The starting design is a 63-residue, three-helix minibinder directed against a phage tail assembly protein from Burkholderiales.

Target sequence: MTKATFPTTEVGRLVYGIEHDGQMHFDFEVRLPTVADNIAALEEVGSSSGMRVTTAMLVSSIVRLGAIPQEQITYEFLATGLVDEDFDVLTAAQDRLKKKRKDWSESLSTTGAPSSSSDATDTPNPASAA

Starting binder sequence: DYYYSLYDLYNMTRRLARKARDAGKIDIANEFYSLLQMLNNAGGDQEIYRRVYERAMELKKLL

Predicted starting complex, target first:
């Protein structure tokens, strides 16, 4: 193919679902949040609440949520309508995507030898080396 | 020194808290809830983030 073939999104399904115009929606697609998402979150909700910042960043990273029009997938819509455990379902999908991206990047830096074992932890690495 | 992402750390800590609660380990879950409050109020302070990460990793071993 003519472009990098790394995964850019991850799909999943909400446990409880979210209601929009009398319909329940479950299927979703998320991407990893970007620097621009972080900047936009800080501008939208300020820096005084980690929960608000993380929520705004998650909302911006939703590529699709059922059949809900993208322009209606907003901070307030998710903050008021998303069941708390489904927040974790969305971020867990992002964790799976992050692992796939890391594995893809590592395959580029090796001679093609298979990795000896998969990383068994689902926990994202929140730290990076300086 | 490390740079700690609030997004990753907050979401990791939330998931660990839920895992502890679902396992019936309420004292451990309460510790994670306390860490979430620290993150919520940290205002970008990287030293606070580091302390939360280290404590979360210690607590994770008990799950």

All structures and outcomes described here are computed predictions, and none comes from an experiment.

The binder's first helix makes most of the interface. Its Y7 lies against target P33, T54, M57 and L58 and hydrogen-bonds to Q94, while Y10 rests on target M51 and T54, and N11 on target T91. Three binder arginines, R14, R15 and R18, form salt bridges along an acidic target helix bearing D84, D88 and D95, and binder D8 pairs with target K98. From the second helix, N40 hydrogen-bonds to target S49 and the backbone of G50 and M51.

Each variant is made from, and compared with, the best design so far, called the incumbent.

## Variant 1: Y33N

Binder Y33, in the second helix, has no steady contact with the target. With asparagine there, the variant scores above the starting design and becomes the incumbent. N33 makes no lasting contact either, so the interface does not explain the gain.

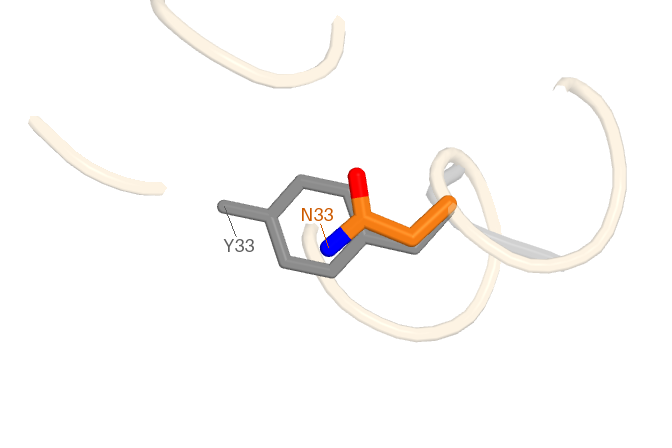
Y33N, with the old side chain gray and the new one orange; target residues, blue in close-ups, are too distant to appear here. Dashes in these pictures mark polar contacts in a single prediction; the description keeps to bonds found in a majority of the models.

## Variant 2: Y4F and N11Q

Y4 sits in the binder's opening loop without a regular partner, and N11 touches target T91. Predicted affinity falls sharply, and neither substitution is kept. F4 remains free and Q11 still meets T91. The longer glutamine may fit poorly here, but the contacts show no clear cause, and Y4F could share the responsibility.

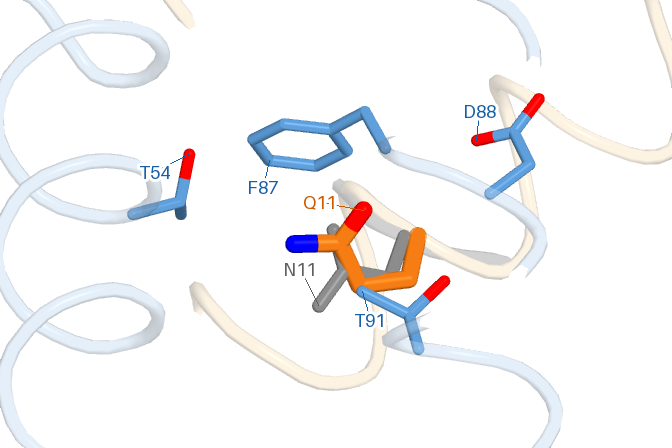
N11Q beside target T54, F87, D88 and T91.

## Variant 3: Y4N, Y10F and N40D

In the incumbent, Y4 is unengaged, Y10 lies on target M51 and T54, and N40 bonds to the backbone of target G50 and M51. This variant scores above it, and all three substitutions carry forward.

The pose shifts. N4 has no steady partner, F10 keeps the tyrosine's packing, and D40 retains the backbone bonds while also touching and hydrogen-bonding to target S49. G50 and M51 begin a target helix, where exposed backbone NH groups generally welcome a negative charge. Aspartate plausibly suits that site, although its contribution is not isolated.

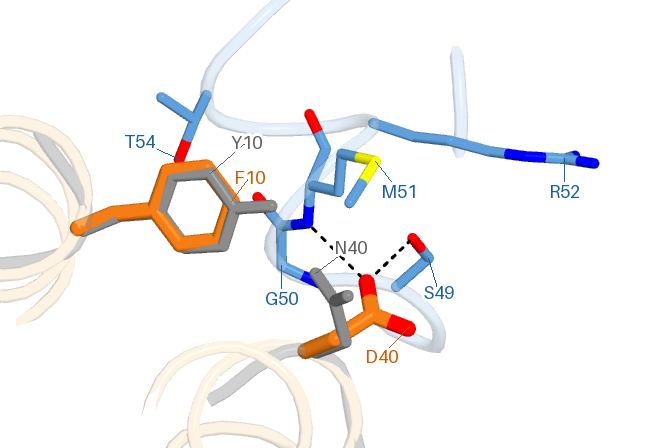
N40D and Y10F with target S49, G50, M51, R52 and T54.

## Variant 4: R18H

R18, on the first helix, forms salt bridges with target D84 and D88 and leans on E85. The histidine variant scores far below the incumbent. H18 still touches E85 and hydrogen-bonds to D88, but both salt bridges are gone. A shorter, mostly neutral side chain probably cannot replace arginine in this acidic patch.

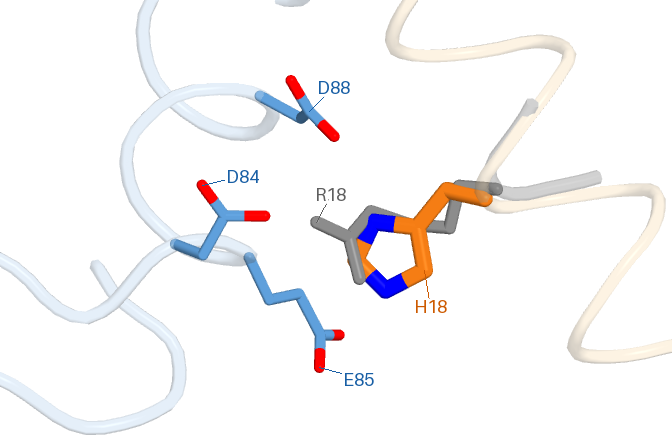
R18H facing target D84, E85 and D88.

## Variant 5: Y3T and D40K

Y3, in the opening loop, has no stable target contact, whereas D40 bonds to target S49, G50 and M51. The pair brings a large fall in predicted affinity. T3 is unengaged, and K40 only grazes target S48, S49 and G50. The lost hydrogen bonds and a positive charge at the start of a helix are likely causes, though an effect of Y3T cannot be excluded.

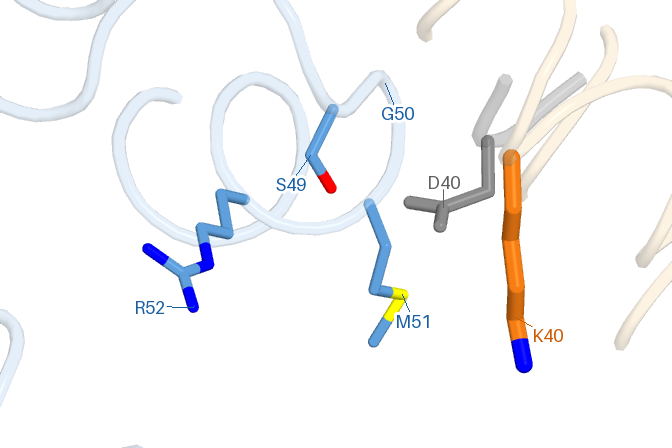
D40K near target S49, G50, M51 and R52.

## Variant 6: L6I and N11S

Both positions lie in the first helix, L6 against target G50 and N11 against target T91. The variant scores about level with the incumbent, which stays. I6 only brushes target G50, V53 and T54, while S11 keeps the T91 contact. Binder F10 gains packing on target G50, and binder R15 on target T91 and D95, so small losses and gains may cancel.

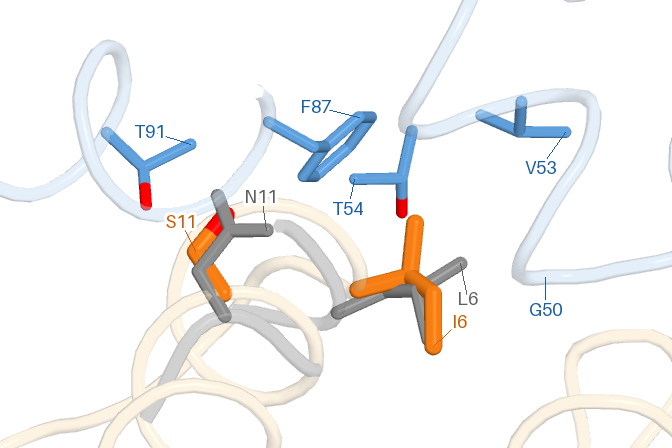
N11S and L6I among target G50, V53, T54, F87 and T91.

## Variant 7: L63I

L63 is the binder's last residue and has no consistent contact with the target. Predicted affinity is essentially unchanged, and leucine is retained. I63 also lacks a partner, so this exchange of similar side chains probably matters little to the interface.

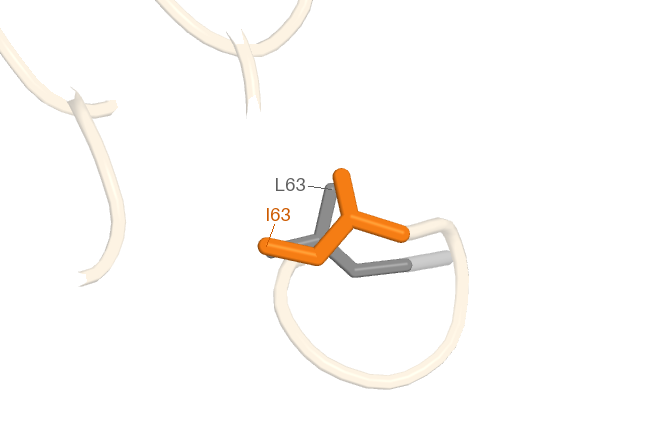
L63I, with no target residue near enough to be drawn.

## Variant 8: R15M and Y53K

Binder R15 lies against target D88 and A92, hydrogen-bonds to T91 and forms a salt bridge with D95. Y53, in the binder's third helix, has no steady target contact. The variant scores below the incumbent. M15 keeps only a glancing contact with D88, and K53 finds no partner. Losing arginine's charge and hydrogen bond is the likelier explanation, although the two substitutions are not tested separately.

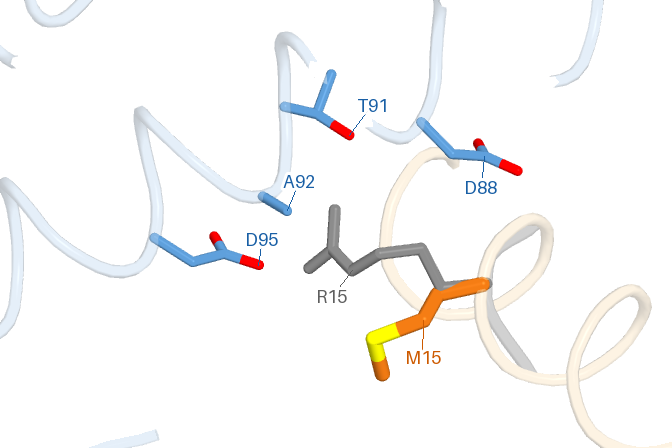
R15M opposite target D88, T91, A92 and D95.

## Variant 9: R15S and R18N

Short polar residues replace two arginines, R15, which pairs with target D95, and R18, which pairs with target D84 and D88. Predicted affinity falls steeply. The binder cannot be placed reliably on the target, so no new contacts can be assigned. The result fits the idea that these salt bridges help hold the first helix in position.

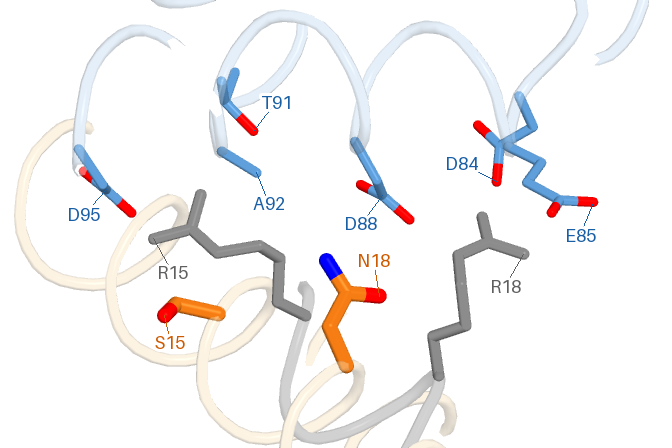
R15S and R18N with target D84, E85, D88, T91, A92 and D95.

## Variant 10: Y3F and F10G

Binder Y3 has no regular partner, while F10 covers target M51 and T54. This variant scores far below the incumbent, and its binding orientation is uncertain. Glycine removes the aromatic ring and also tends to destabilize helices, which makes F10G a stronger suspect than the loss of a hydroxyl at position 3.

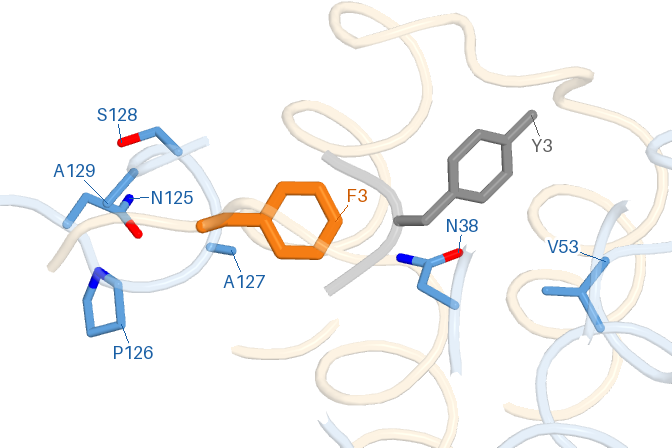
Y3F, overlaid on the incumbent's pose, with target N38, V53 and N125 through A129.

## Variant 11: D1F, D8I and D40L

Three binder aspartates become hydrophobic. D1 makes no steady contact, D8 pairs with target K98, and D40 bonds to target S49, G50 and M51. Predicted affinity falls a long way, and no dependable pose emerges. The new side chains can form neither salt bridges nor hydrogen bonds, which probably matters at positions 8 and 40, but the loss cannot be divided among the three.

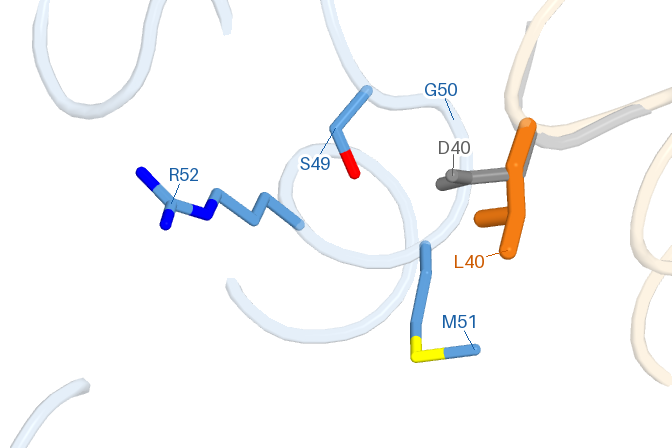
D40L, placed on the incumbent's pose, near target S49, G50, M51 and R52.

## Variant 12: D40W

Here D40, with its hydrogen bonds to target S49, G50 and M51, is replaced alone. Tryptophan scores far below aspartate. W40 lies against G50 and M51 but makes none of those bonds, and binder R14 loses its packing on target D88. Added nonpolar surface apparently does not compensate for leaving the target's backbone without a polar partner.

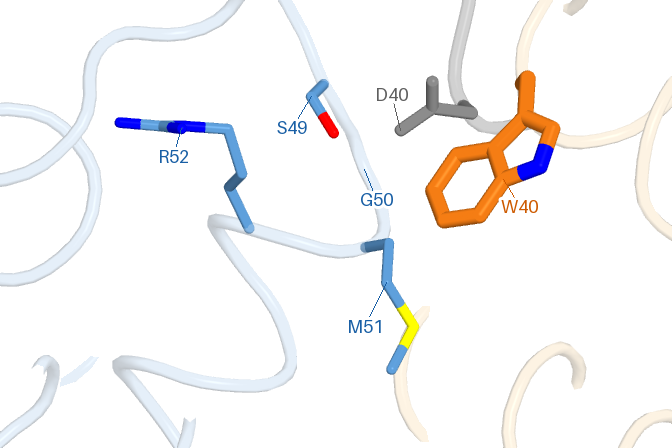
D40W alongside target S49, G50, M51 and R52.

## Variant 13: R15E

This substitution reverses the charge of R15, which touches target D88 and A92 and bonds to T91 and D95. The fall in predicted affinity is large, and the model cannot settle on a bound position. Glutamate would sit between two target aspartates, so repulsion likely compounds the loss of the salt bridge. That reading agrees with the milder fall of the variant carrying neutral methionine.

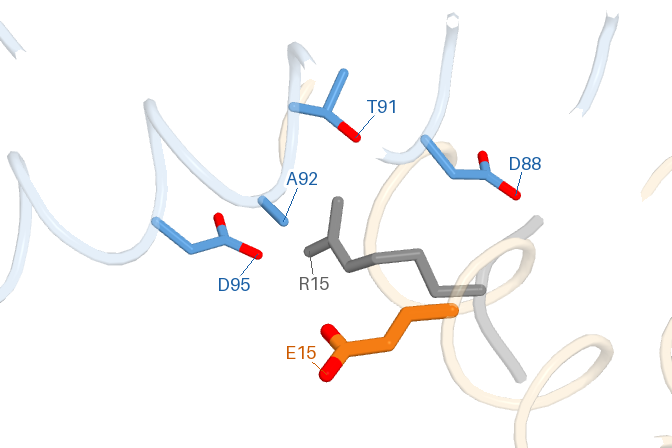
R15E with target D88, T91, A92 and D95.

## Variant 14: D40H

Histidine puts a polar ring in place of the aspartate that bonds to target S49, G50 and M51. The variant scores far below the incumbent. H40 merely rests on S49, with the hydrogen bonds gone, although binder R14 gains a contact with target M51. Polarity alone seems insufficient: the site appears to need the compact geometry shared by aspartate and asparagine.

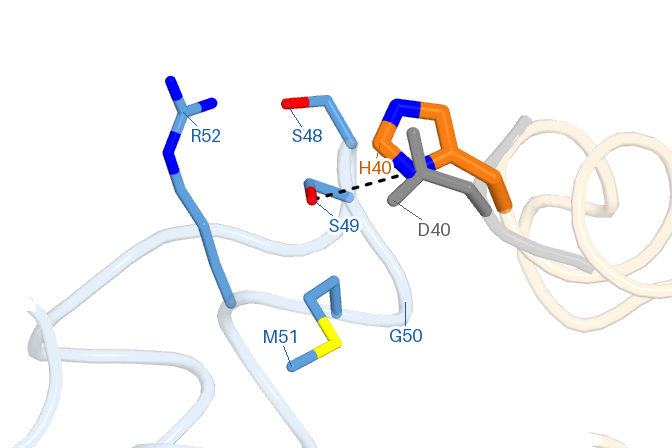
D40H beside target S48, S49, G50, M51 and R52.

## Variant 15: L6F and F10Y

Binder L6 touches target G50, and F10, which here returns to tyrosine, lies on target M51 and T54. Predicted affinity rises, and both substitutions pass into the new incumbent.

In a shifted pose, F6 spans G50 and T54, while Y10 adds contact with G50 and a hydrogen bond to the M51 backbone. Binder R14 trades packing on target D88 for M51, and D40 lets go of target S49. Broader aromatic coverage of this target helix may explain the gain, but neither substitution can be credited alone.

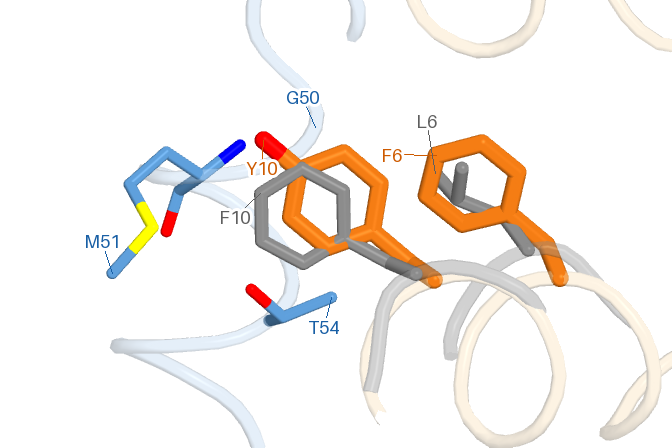
L6F and F10Y against target G50, M51 and T54.

## Variant 16: N11T

N11, in the first helix, rests on target T91. The threonine variant scores above the incumbent and replaces it. The pose moves again, T11 touches both T54 and T91 of the target, and binder R15 gains packing on T91. Threonine's branched side chain probably fills this space more snugly than asparagine, serine or glutamine, each of which packs only against T91.

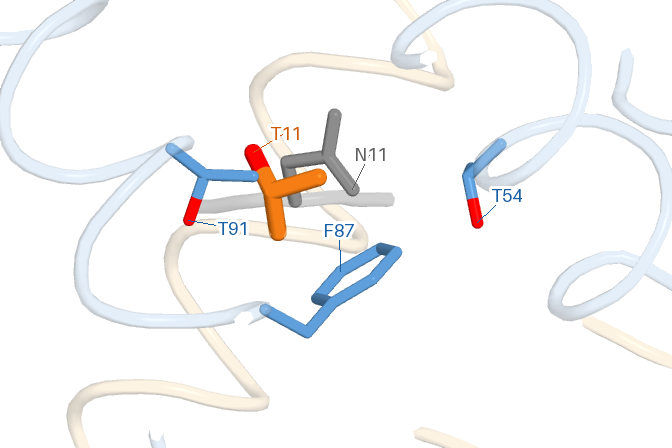
N11T among target T54, F87 and T91.

## The resulting design

Variant 16 is the best of the series and scores far above the starting design, with a confidently predicted interface. It differs from the start by Y4N, L6F, N11T, Y33N and N40D.

Final binder sequence: DYYNSFYDLYTMTRRLARKARDAGKIDIANEFNSLLQMLDNAGGDQEIYRRVYERAMELKKLL

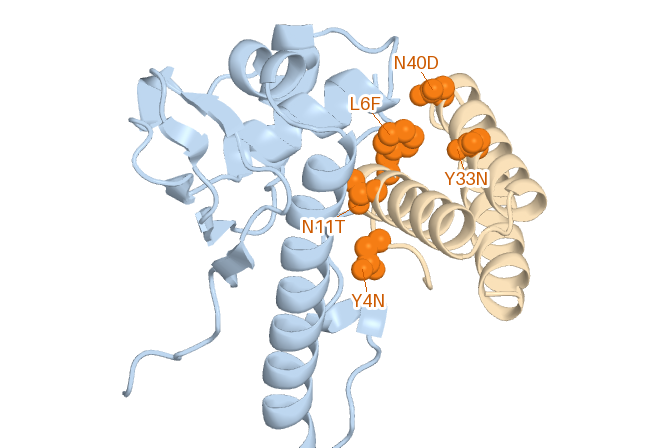
The final complex, with the target pale blue, the binder pale orange and the side chains that differ from the start as orange spheres.

## What this target wants from a binder

The predictions favor a first helix that presents aromatic residues followed by arginines. Binder F6, Y7 and Y10 cover the target surface around G50, M51, T54, M57 and L58, and compact T11 fits between target T54 and T91. Y10's backbone hydrogen bond is absent from the final model, so its ring is the more consistent feature. R14, R15 and R18 supply long, positive side chains for target D84, D88 and D95, while D8 pairs with target K98. Y7 and R14 are never varied, so their importance is inferred from contacts alone.

At binder position 40, the predictions favor a small hydrogen-bond acceptor such as aspartate, which in the final model still bonds to the backbone of target G50. They disfavor bulky, hydrophobic or positive residues there, and neutral or acidic replacements for the arginines tested. Glycine at position 10 and glutamine at position 11 also look worth avoiding, though each is tested only alongside another substitution.